Interviewer: This site mixes positive and negative side chains with aromatic rings, so a binder must match charges while covering nonpolar surface. The target is a LytTr DNA-binding domain protein from Staphylococcaceae.

Target sequence: MKIQVDYSEQMTHDELLITCNKHNHDIDKLLTLINDFYNQPSYQVRDLNNDIYFIAQHDIYSFRFENRLLKIYTLKGTFILNERLYKVKEHLASHFLQISKSEIINTMFIDHLVLNKNGIIEIIFTNNDSTYSSRRYLKSIKEALKL

The starting 94-residue minibinder: QELTDAERRALDDLAGAIRSVLREAMAQARRVKNAGPGNLSEELRRINEQFARQALRLLRQALRGATNPEFIRQAQEIAADEILFLPAFSESLQ

Structure prediction before any mutation:
Amino acid sequence: MKIQVDYSEQMTHDELLITCNKHNHDIDKLLTLINDFYNQPSYQVRDLNNDIYFIAQHDIYSFRFENRLLKIYTLKGTFILNERLYKVKEHLASHFLQISKSEIINTMFIDHLVLNKNGIIEIIFTNNDSTYSSRRYLKSIKEALKL
Amino acid sequence: QELTDAERRALDDLAGAIRSVLREAMAQARRVKNAGPGNLSEELRRINEQFARQALRLLRQALRGATNPEFIRQAQEIAADEILFLPAFSESLQ
């Protein structure tokens, strides 16, 4: 695929043009990702210094509710969102997956899985952070990841 | 009997607390495996037992004063899931 970007101060809004000779599955997947990017919510979060950040949903690889705090994990750092996990679930894109009562992950950040003989699924993210599924969620995880 | 909002929050708090303790126990298990010398099986058993006690303590605290059978059932399931997970993880290290 050839990608070209043209910058012009004459533009009043950004445009994206996709030109292809025929309909295909890869273009459909690309359009879905683009639409998800533009329609995702943004969260107002805080770091450990109580500084305020605005984090887009697609930048989050994990929501972890631990010690009464909802922690937001990104490749650039960990933040705190003043919200409950069940409220966040109401607005998640379809590629987010709940893997335990207290954790929801972004499957786009999965690097690989470790499938142990005891039925344990470990999930390794692209930054080498890891997590694991609870036993109660194994069926839904296998269905979502086509295992 | 349906869960109140307070009971739902308490279940979330319990799950988060147990998972935090579990994550630390898993880190301890990995450190013991990587250290090499000593009886790995015995050290992992100790870690598993300590985690089970901590998880049951958290469950007992969450159930203090609880009368709703559905809340009690769900709290017990949360603790049981995690208590059973660590021995399976420890076995995978051996």
């Amino acid at each position: 695929m050839k990608i070209q970007v043209d910058y012009s101060e004459q533009m009043t809004h950004d445009e994206l043009l996709i030109t292809c000779n025929k309909h295909n599955h890869d273009i459909d997947k690309l359009l879905t990702l683009i639409n998800d990017f533009y329609n995702q919510p943004s969260y107002q979060v805080r770091d450990l210094n109580n500084d305020i950040y605005f984090i887009a949903q697609h930048d989050i690889y994990s929501f972890r509710f631990e010690n009464r705090l909802l922690k937001i994990y990104t490749l650039k750092g960990t933040f705190i969102l003043n919200e409950r996990l069940y409220k966040v679930k109401e607005h998640l894109a379809s590629h987010f997956l709940q893997i335990s009562k207290s954790e929801i992950i972004n499957t786009m950040f999965i690097d690989h899985l470790v499938l142990n003989k005891n039925g344990i699924i470990e999930i390794i993210f692209t930054n080498n952070d890891s997590t694991y599924s609870s036993r109660r969620y194994l069926k839904s995880i296998k269905e979502a990841l086509k295992l | 009997q349906e869960l109140t909002d307070a009971e739902r929050r308490a279940l979330d708090d319990l799950a988060g607390a147990i998972r935090s303790v579990l994550r630390e126990a898993m880190a301890q298990a990995r450190r013991v495996k990587n250290a090499g010398p000593g009886n790995l099986s015995e050290e992992l058993r100790r870690i598993n037992e300590q985690f089970a006690r901590q998880a049951l303590r958290l469950l007992r605290q969450a159930l203090r004063g609880a009368t709703n059978p559905e809340f009690i059932r769900q709290a017990q399931e949360i603790a049981a899931d995690e208590i059973l997970f660590l021995p399976a993880f420890s076995e995978s290290l051996q």

How do they meet?

Designer: Through the binder's first and third helices. All structures and outcomes here are computed, not measured. Each round is compared with the parent, the best design so far.

Interviewer: What does D13->Q/S92->H do to the binder?

Designer: It is predicted to impair binding. On helix 1, D13 forms a salt bridge with target R68, which neutral glutamine reduces to a hydrogen bond. On helix 3, H92 rests against target N116, which serine only grazes, while binder D81 loses its packing against target R136. The lost charge pair is a plausible cost, though the changes are not separated.

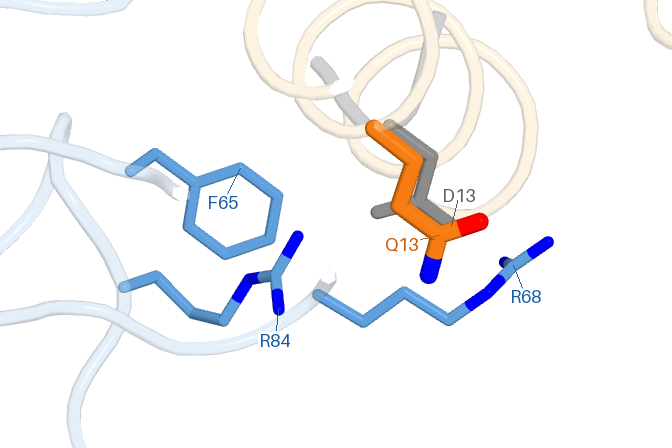
D13->Q near target F65, R68 and R84, with the old side chain gray, the new one orange and target residues blue. Each close-up shows one of several predicted models, with close polar atoms joined by dashes; the text follows the consensus of the predictions, so the two can differ.

Interviewer: And Q74->E/S92->R?

Designer: This pair is predicted to be helpful, and becomes the parent. Q74, on helix 3, has no steady partner, whereas E74 pairs with target R136. R92 reaches farther than serine, lying against target V114 and bridging to E122. Binder E77 gives up its own bridge to target R136, but both new side chains meet opposite charges, so either may contribute.

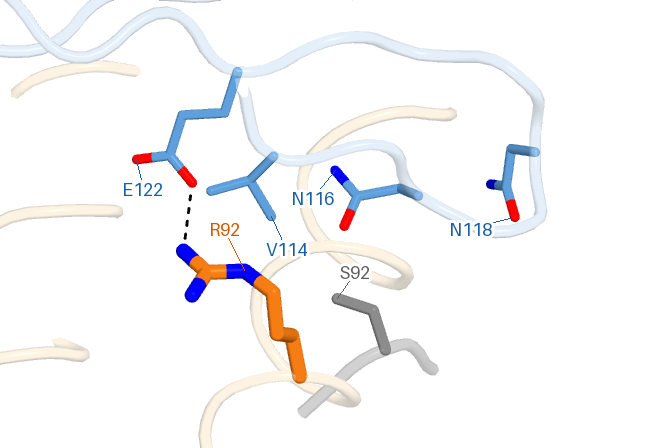
S92->R beside target V114, N116, N118 and E122.

Interviewer: What about S20->Q/R92->S?

Designer: That is predicted to be harmful. On helix 1, Q20 still hydrogen-bonds to target N67, now through that residue's backbone. Serine at 92 loses target V114 and E122, which suggests that the arginine matters.

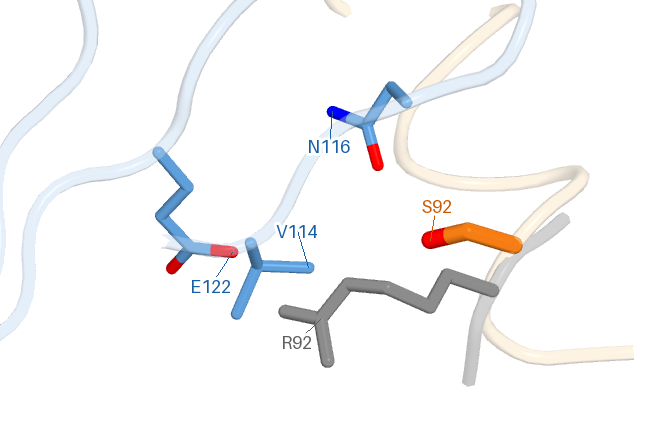
R92->S with target V114, N116 and E122.

Interviewer: How does R23->G/D81->N fare?

Designer: It is predicted to impair binding severely. R23, on helix 1, bridges to target E66 and E103 and hydrogen-bonds to T131. Glycine keeps none of this and may also loosen the helix. On helix 3, N81 stays against target S134 but trades R136 for R135, giving up a negative charge beside these arginines. Both changes could hurt.

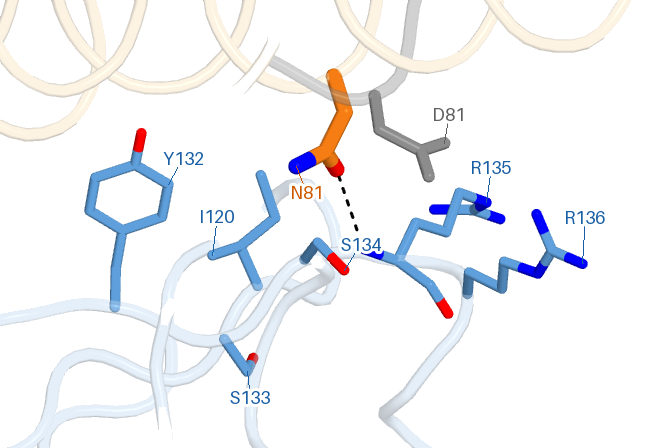
D81->N near target S134, R135 and R136.

Interviewer: What happens with L22->I/E74->W?

Designer: The round is predicted to be harmful. Isoleucine, on helix 1, contacts target Y132 as leucine does. Tryptophan only brushes target R136, where glutamate makes a salt bridge, so bulk seems a poor substitute for charge here.

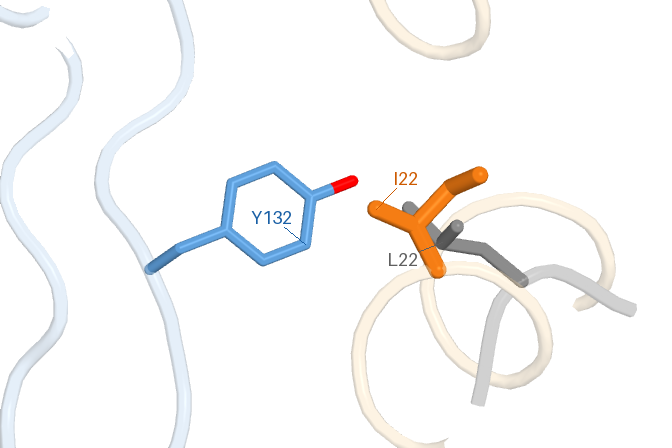
L22->I beside target Y132.

Interviewer: And D13->A/A15->R?

Designer: Together they are predicted to impair binding. A13 still touches target R68 but cannot pair with its charge. R15 keeps alanine's contact with target K101, yet brings positive charge close to both K101 and R136, and binder D12 loses its bridge to that lysine. Lost attraction and added repulsion probably combine.

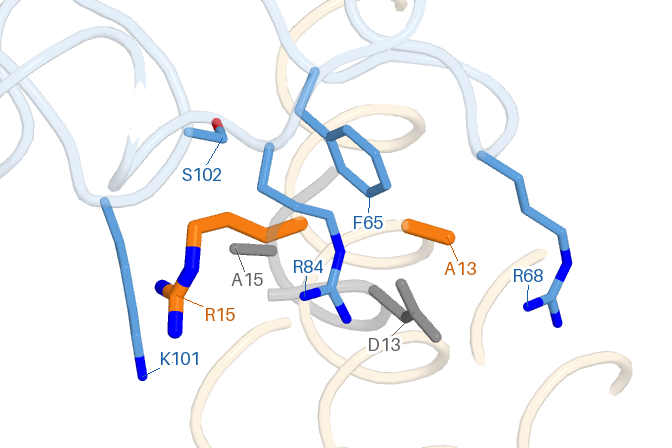
D13->A/A15->R with target F65, R68, R84, K101 and S102.

Interviewer: What comes of D13->S/R23->N?

Designer: This is predicted to be very harmful. The parent uses these positions for salt bridges to target R68, E66 and E103, and both replacements are neutral. The variant cannot be placed reliably on the target, so its new contacts are unknown.

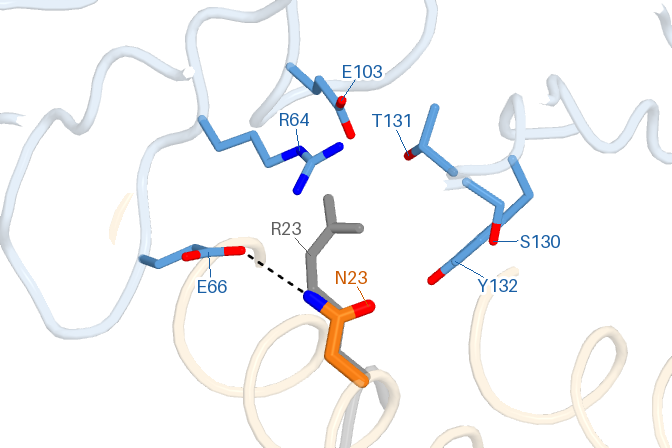
R23->N with target R64, E66, E103 and T131.

Interviewer: How about R19->K/R92->A?

Designer: It is predicted to impair binding. On helix 1, K19 preserves arginine's packing and backbone hydrogen bond with target Y132, but misses E103 despite carrying the same charge. A92 loses target V114 and E122. Arginine's reach may count at both positions.

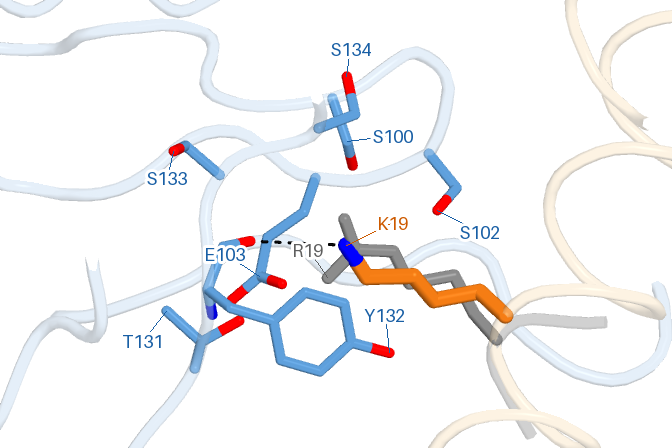
R19->K near target S100, E103 and Y132.

Interviewer: And S20->R/E91->M?

Designer: That combination is predicted to be strongly harmful. R20 hydrogen-bonds to target N67, as serine does. On helix 3, M91 drops glutamate's salt bridge with target K117, and neighbouring binder R92 loses target E122. Loosening this end of the helix may explain the decline.

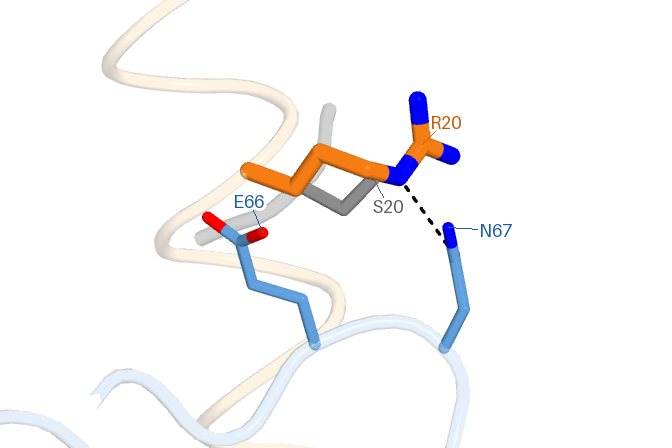
S20->R beside target E66 and N67.

Interviewer: What does D12->T/A17->G do?

Designer: It is predicted to be harmless, with no clear gain, so the parent stays. T12 gives up salt bridges to target R84 and K101, but remains against F65 and packs with K101 and S102, which perhaps compensates. A17 only skims target N67, so glycine has little contact to lose.

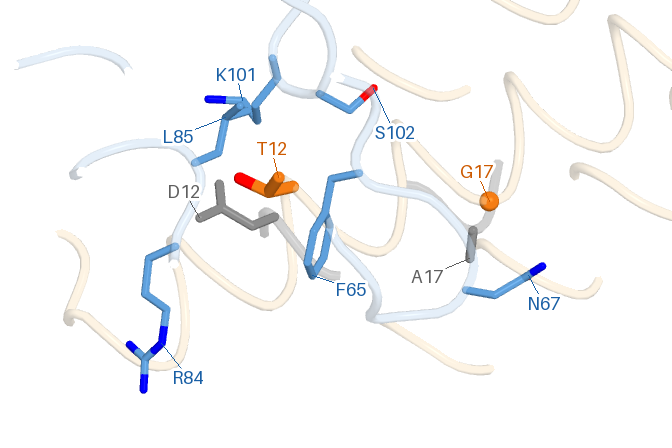
D12->T/A17->G with target F65, N67, R84, K101 and S102.

Interviewer: What about R8->Q/L22->R?

Designer: The pair is predicted to improve binding, and is carried forward. R8, early in helix 1, has no steady contact, while Q8 lies against target Y86. Binder D5 and R9 gain backbone hydrogen bonds to target Y86 and R84, respectively. R22 abandons leucine's contact with target Y132, and binder R19 leaves that ring too. Removing a positive charge may let the start of the helix settle near target R84, but neither change is tested alone.

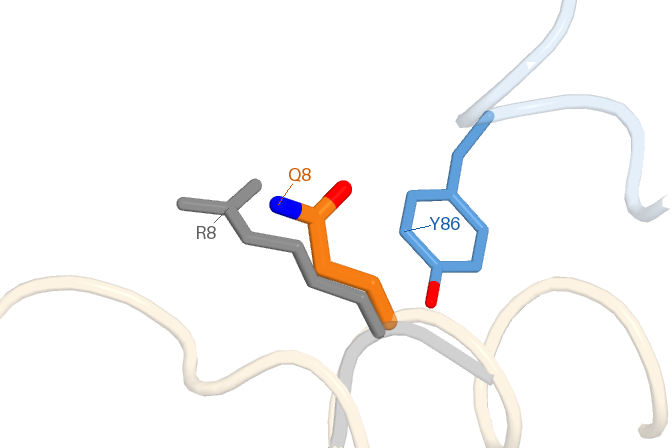
R8->Q beside target Y86, with the old binder overlaid on the new pose.

Interviewer: How does R19->T/R92->D compare with that parent?

Designer: It is predicted to be harmful. T19 retains a hydrogen bond to target S102 but loses the bridge to E103 and the surrounding packing. D92 still touches target N116 but loses I120 and E122. Neither replacement can pair with a glutamate, a likely reason.

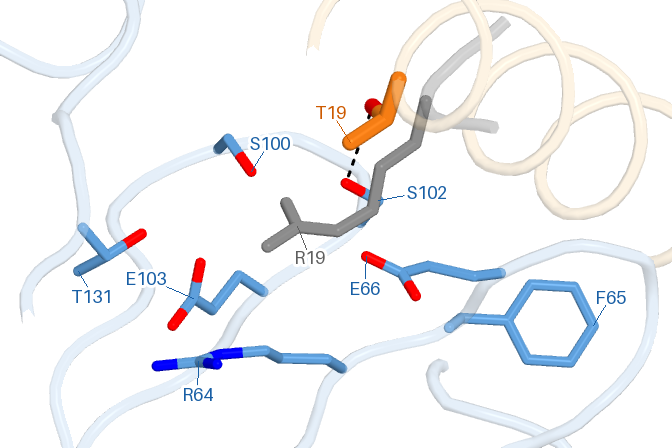
R19->T near target R64, E66, S102 and E103.

Interviewer: And D5->L/R92->N?

Designer: These are predicted to impair binding greatly. L5 loses the backbone hydrogen bond to target Y86, and N92 loses target N116, I120 and E122. The pose shifts, with binder Q8 and R9 losing contacts to target Y86 and R84. Disturbing both helices at once may be why the cost is so large.

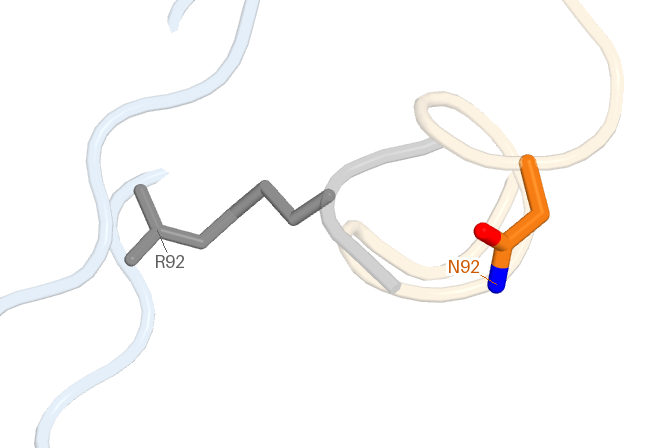
R92->N, with the old binder overlaid on the new pose and no target residue near enough to draw.

Interviewer: What follows from A15->E/D81->E?

Designer: The round is predicted to be harmful. E15 keeps alanine's packing on target K101 and adds hydrogen bonds along S100 to S102. However, D81 hydrogen-bonds to target S134 and the backbone of R135 and R136, an arrangement suited to a short carboxylate at the start of a helix. The longer E81 makes only glancing contact. The pose also shifts, and binder D5 and Q8 lose target Y86, so the new bonds apparently fail to cover the losses.

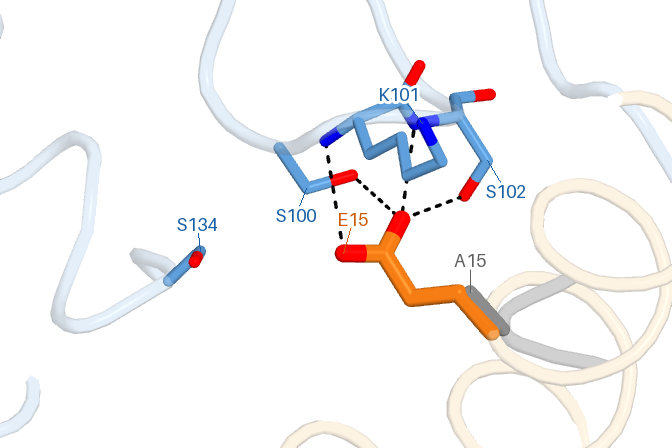
A15->E near target S100, K101, S102 and S134, with the old binder overlaid on the new pose.

Interviewer: And Q8->L/R9->W?

Designer: This is predicted to improve binding, and both changes are kept. L8 contacts target Y86 as glutamine does, but offers the ring a nonpolar surface. W9 stays against target R84, while losing R9's backbone hydrogen bond there and its contact with target Y86. An aromatic ring probably suits that arginine better than another positive charge, though the credit cannot be divided.

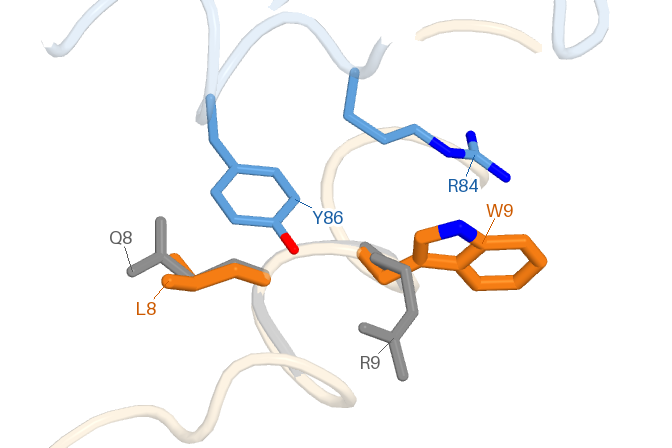
Q8->L/R9->W beside target R84 and Y86.

Interviewer: Which design ranks best overall?

Designer: The one carrying R8->L/R9->W/L22->R/Q74->E/S92->R relative to the start. It is predicted to bind far better, and its interface is modelled with confidence.

Its sequence: QELTDAELWALDDLAGAIRSVRREAMAQARRVKNAGPGNLSEELRRINEQFARQALRLLRQALRGATNPEFIREAQEIAADEILFLPAFSERLQ

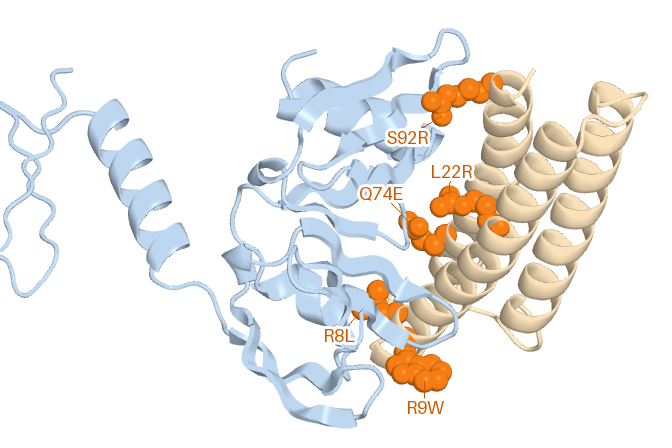
The whole final complex, with the target pale blue, the binder pale orange and side chains that differ from the start as orange spheres.

Interviewer: So what does this target want from a binder?

Designer: The predictions favor charges matched patch by patch, although paired changes make each assignment an inference. On helix 1, that means D13 for target R68 and R84, and arginines at 19 and 23 for target E103 and E66. On helix 3, it means E74 for target R136, a short D81 for target S134 and the adjoining backbone, and R92 for target E122. Keeping binder E91 also looks prudent.

Around these, they favor nonpolar packing: binder L8 and W9 against target Y86 and R84, a small A15 against target K101, and the unvaried M26 and F85 against target Y132. Binder positions 12 and 17 appear more tolerant. They disfavor shortening the arginines at 19, 23 and 92, neutralizing the acids at 13, 74 and 81, lengthening D81, or putting a long charged side chain at 15.